# Minibinder substitutions against a Bacteroidales DUF86 protein

Target, a DUF86 domain-containing protein from Bacteroidales: MTEYTSSNRIVGTLIQIKEAIKQLQDWNRDVQVVDDYYSTPEGMKNLAASCMLIEAIGEGVKQIDRLTQSRLLIERPEIPWQDVIGIRNHIAHGYFNIDGDIVLDVIKNNLDDLLAAIEYFIAKF

Starting minibinder, 76 residues: SNNAKYIGKTKKDLQKELKELLDKLYKKFKEDKDDKDTLEAIKDLYDFLTKMIPDMSVKELEMVLDTMSLLLKLLN

The site is mostly helical. Target A48, C51, M52, L53 and A56 form a nonpolar patch, bordered by polar Q16, E19, Q23, K45, E55 and E59 and a loop carrying Y95 and F96. The binder meets it mainly with helices 2 and 3.

All complexes here are modeled, and all binding outcomes are predicted rather than measured. Each mutant is made from, and compared with, the baseline, meaning the best design so far.

## Helices 2 and 3 across the site

If F48R+L74M is applied to the binder, predicted binding drops sharply. In the baseline, binder F48 lies against target M44, K45 and A48, while binder L74 covers target A56 and G60. The mutant cannot be placed reliably. Arginine beside target K45 may bring charge repulsion, but neither substitution is tested alone.

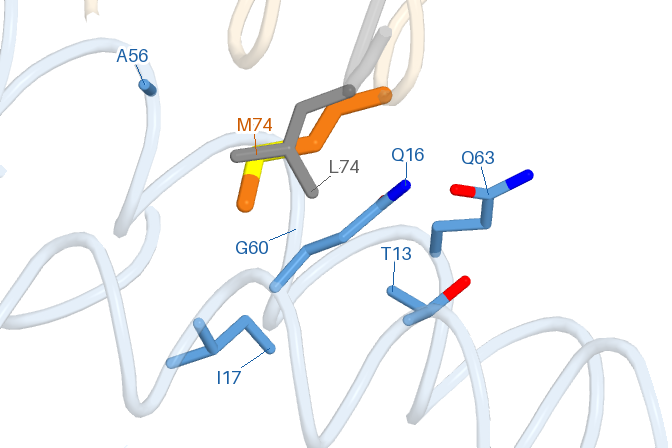
Binder L74M near target Q16, A56 and G60, with the old side chain gray, the new one orange and target residues blue. Here and below, any dashes link polar atoms that lie close in one sampled model; the discussion ignores those that don't recur across predictions.

From what the model says, D66S likely has little effect on binding. Aspartate and serine both only graze target Q23. Elsewhere, binder I42 picks up target E55, while binder V64 and L71 lose target W27 and M52, respectively. The baseline stays.

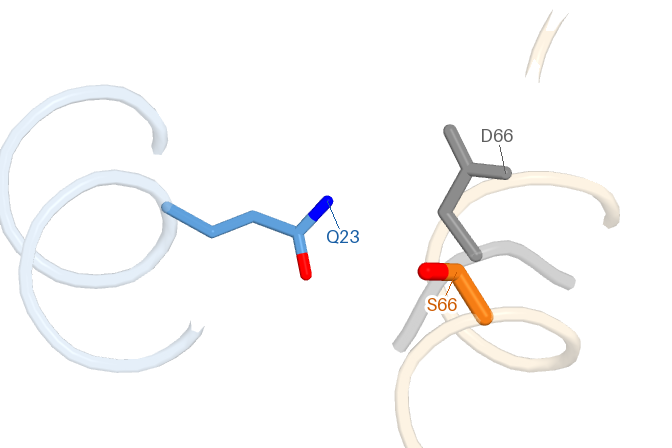
Binder D66S beside target Q23.

With D44K included, the binder is expected to track the baseline closely. Binder D44 rests on target Y95 and F96, whereas lysine finds no lasting partner. Binder M56 gains contact with target K45. The aspartate's contacts appear dispensable or easily offset, and D44K is not carried forward.

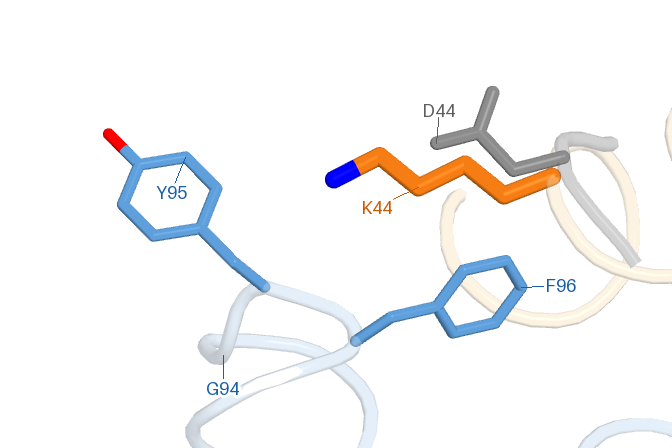
Binder D44K near target G94, Y95 and F96.

Predicted binding under D44Q+L70K is severely impaired. Binder L70 normally spans target Q16, E19 and A20, and the mutant has no dependable binding geometry. Since position 44 tolerates lysine, losing the leucine is the likelier cause, though the pair cannot establish that.

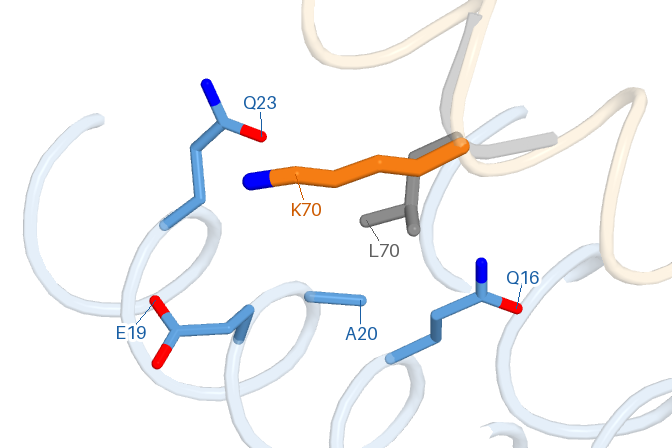
Binder L70K near target Q16, E19, A20 and Q23.

If D44F+L74I is applied, binding is predicted to go down. The original residues touch target Y95 and F96, and A56 and G60, respectively; the new contacts are uncertain. Isoleucine branches close to the backbone and may fit that shallow surface less well than leucine, but the added ring at binder position 44 could also be responsible.

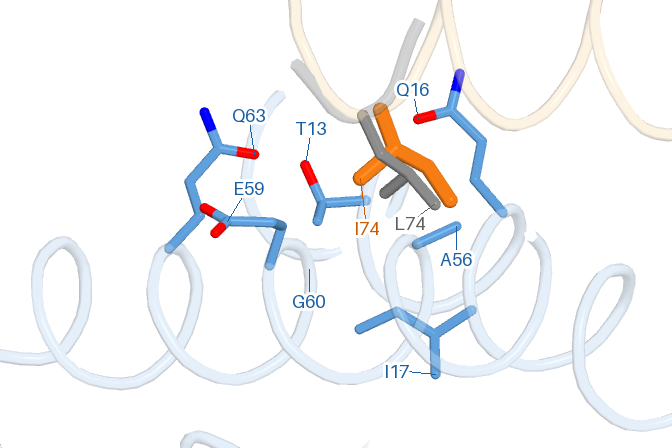
Binder L74I near target Q16, A56, E59 and G60.

## The middle of helix 3 and the rim

According to the model, M68W likely diminishes binding greatly. Binder M68 sits against target M52 in the nonpolar patch. No convincing complex emerges with tryptophan, whose rigid rings plausibly crowd a space that suits flexible methionine.

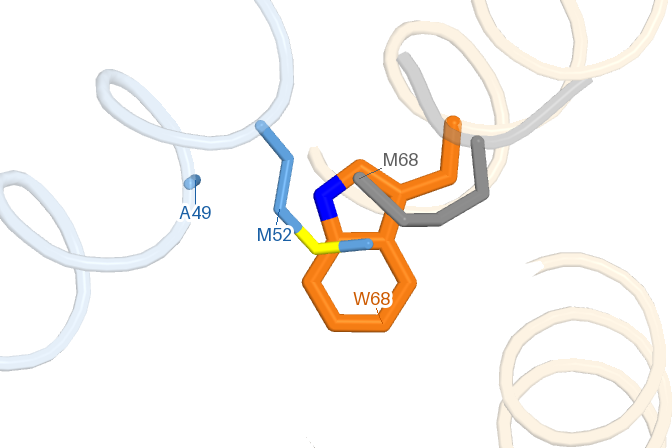
Binder M68W near target A49 and M52.

As long as L70Y is included, the binder is expected to underperform the baseline. Leucine fits against target A20 and neighboring Q16 and E19, while tyrosine's placement is unresolved. A larger ring with a polar tip may match this surface poorly.

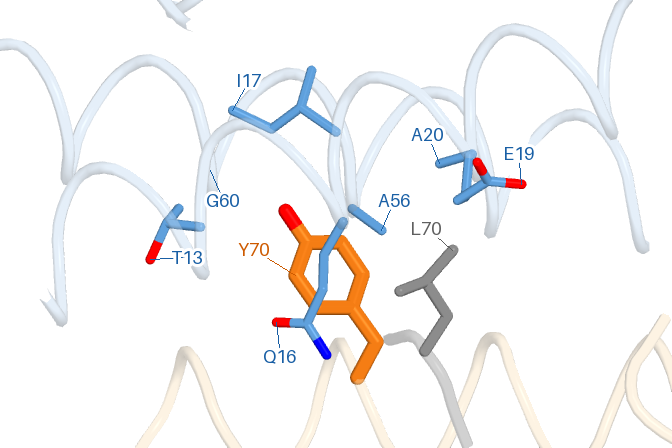
Binder L70Y near target Q16, I17, E19 and A20.

Modeled binding under L70R is impaired. Arginine could in principle pair with target E19, yet no reliable arrangement replaces the leucine's packing. Together with the tyrosine and lysine mutants, this suggests that aliphatic fit matters more here than complementary charge.

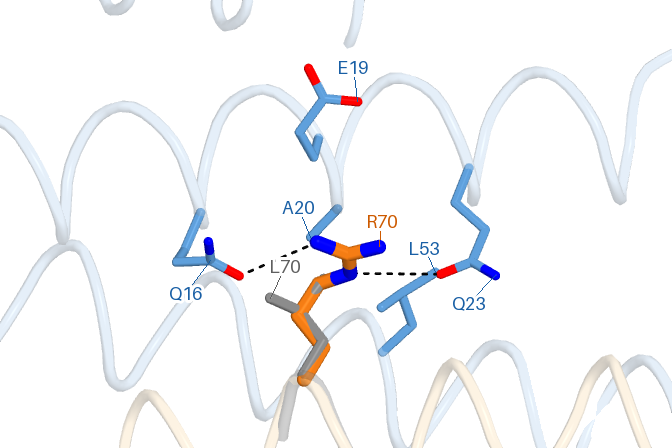
Binder L70R near target Q16, E19, A20 and Q23.

If D32V+D66Y is applied, predicted binding goes up. Binder D32 has no steady partner, whereas V32 brushes target E59, and neighboring binder K33 gains a salt bridge to that glutamate. Binder Y66 rests against target Q23, which aspartate scarcely reaches. Removing negative charge near an acidic rim and adding ring packing could both help, but their shares are unknown. This mutant becomes the baseline.

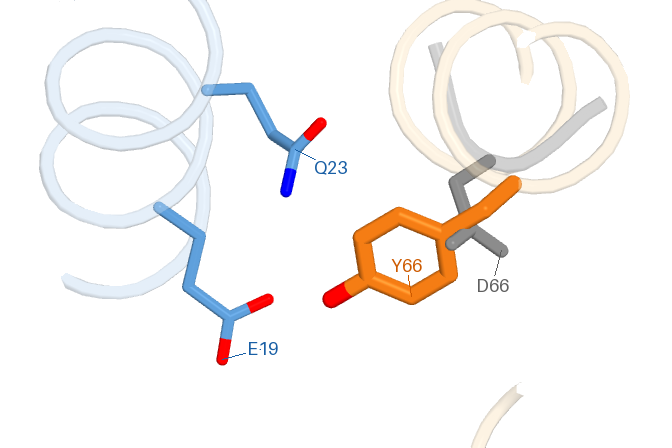
Binder D66Y near target E19 and Q23.

## Around target K45 and along the flanking helices

From what the model says, binder M52S likely diminishes binding. Both methionine and serine touch target K45, so the contacts alone do not explain the loss. Serine may simply cover less of the lysine's hydrocarbon stem.

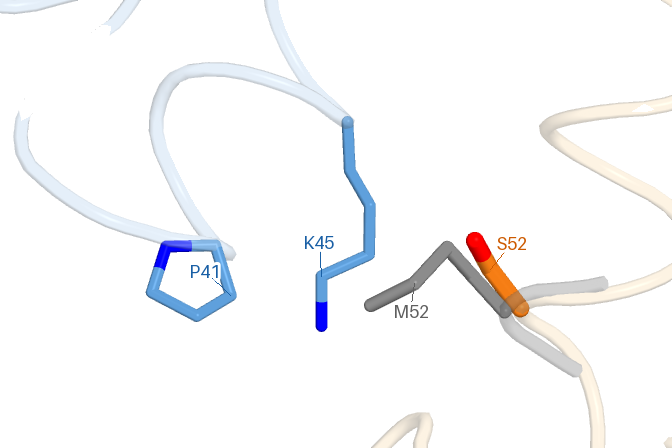
Binder M52S near target P41 and K45.

With F48M+L70G included, the binder is predicted to fall far below the baseline. There, binder F48 contacts target M44, K45, A48 and F96, and binder L70 contacts target Q16 and E19. The mutant's docking is uncertain. Methionine gives up the aromatic face, while glycine removes a side chain and tends to loosen helices, so either could contribute.

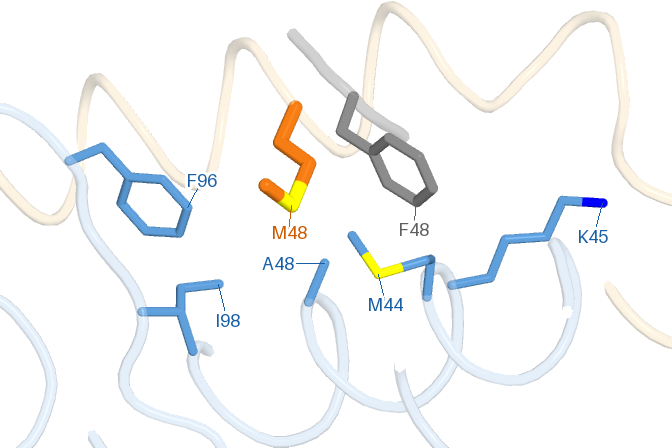
Binder F48M near target M44, K45, A48, F96 and I98.

Computed binding under F29L+F48Q is heavily impaired. Binder F29 ordinarily leans on target E55, and binder F48 lies between the target's helix and F96. With both rings gone, the model settles on no trustworthy complex. Polar glutamine seems a poor substitute in that largely nonpolar space, although F29L may add to the loss.

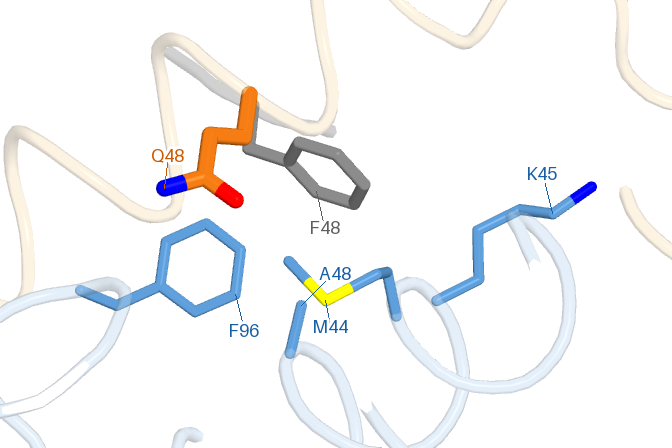
Binder F48Q, laid onto the earlier design's pose, near target M44, K45, A48 and F96.

If F48V alone is applied, predicted binding falls steeply. The mutant lacks a well-defined placement, and valine is probably too short to span target M44, K45, A48 and F96. This isolates binder position 48 and agrees with the arginine, methionine and glutamine mutants: the ring's size and shape seem to matter beyond hydrophobicity.

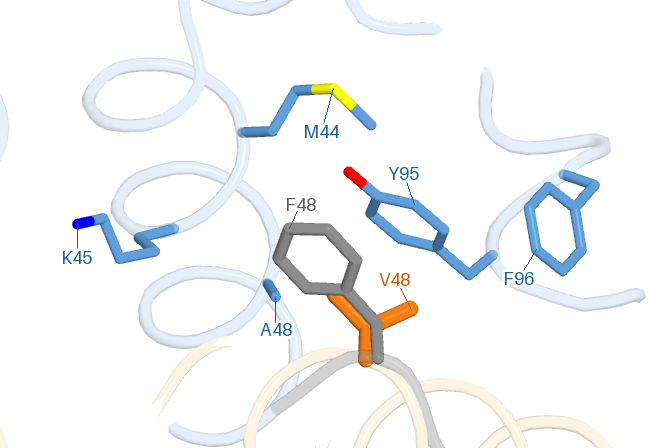
Binder F48V near target M44, K45, A48, Y95 and F96.

The model indicates that E60T+L74P likely weakens binding greatly. In the baseline, binder E60 forms a salt bridge with target K45, despite lying near like-charged target E42, and binder L74 touches target Q16, A56 and G60. The new contacts cannot be assigned. Threonine forfeits the charge pair and proline may distort helix 3, but the effects are not separated. The baseline still carries only D32V+D66Y.

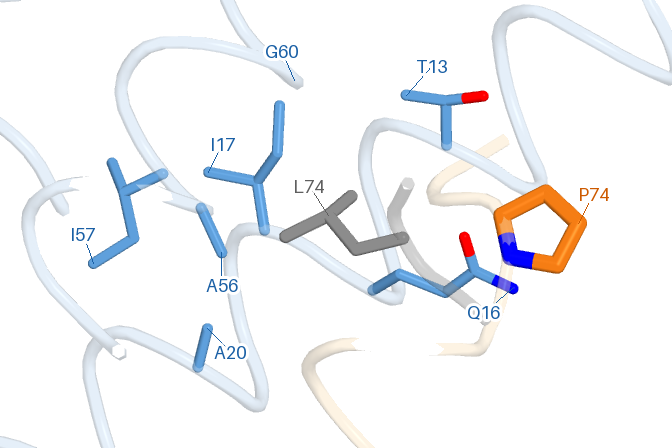
Binder L74P, laid onto the earlier design's pose, near target Q16, I17, A56 and G60.

## Facing target M52

As long as L25V is included, the binder is predicted to outbind the baseline by a wide margin. Binder L25, in helix 1, makes no persistent target contact, and valine only skims target M52. Elsewhere, binder V32 settles onto target E59, and binder L49 gains target K45 and A49. The effect therefore looks indirect, perhaps because a smaller side chain lets the helices seat differently. L25V joins the baseline.

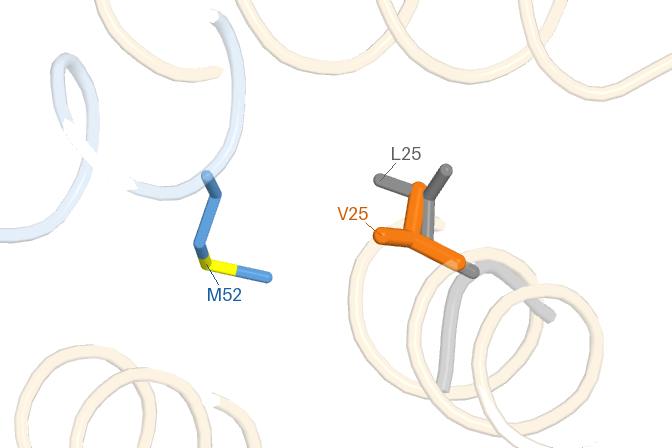
Binder L25V beside target M52.

Predicted binding under L71A is improved. Binder L71, in helix 3, touches target M52, L53 and A56, whereas alanine keeps only L53. Binder F29 now reaches target A56 and binder D35 forms a salt bridge with target R88, although binder V64 loses target W27. Trimming this side chain may make room for neighbors to approach. L71A is kept.

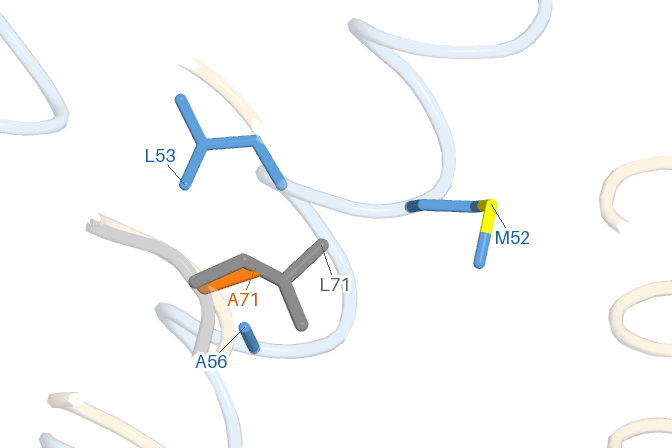
Binder L71A near target M52, L53 and A56.

## The whole interface

The best design overall carries L25V+D32V+D66Y+L71A. It is predicted to bind far better than the start, and its interface is modeled with confidence.

Final sequence: SNNAKYIGKTKKDLQKELKELLDKVYKKFKEVKDDKDTLEAIKDLYDFLTKMIPDMSVKELEMVLYTMSLALKLLN

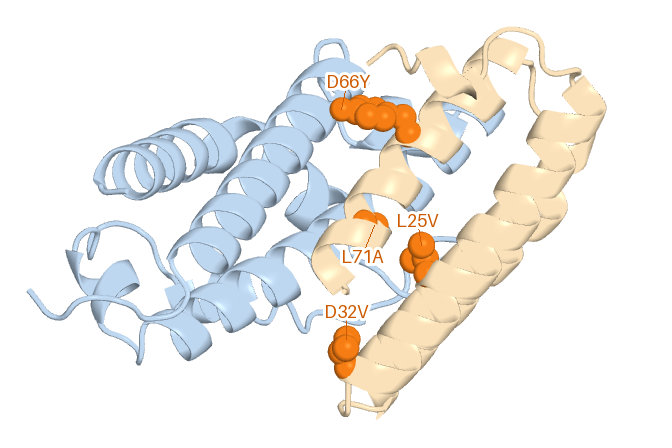
The final complex, with the target pale blue, the binder pale orange and side chains that differ from the start as orange spheres.

The predictions favor a nonpolar binder face with carefully sized side chains. Single substitutions support phenylalanine at binder position 48 against target M44, K45, A48 and F96, methionine at 52 over target K45, methionine at 68 against target M52, and leucine at 70 beside target E19. Leucine at 74 also looks preferred, though only paired substitutions test it. Binder L45, L49 and T67 complete the modeled core but are untested. At binder positions 25 and 71, smaller valine and alanine, respectively, are favored over leucine.

At the rim, the predictions favor binder V32 and Y66 as a pair, in a design where binder K33, D35 and E60 meet opposite charges on the target. Binder position 44 tolerates charge reversal. The changes to avoid are removing the ring at 48, shortening 52 to serine, placing tryptophan at 68, putting tyrosine or a positive charge at 70 and, less certainly, introducing glycine or proline into helix 3.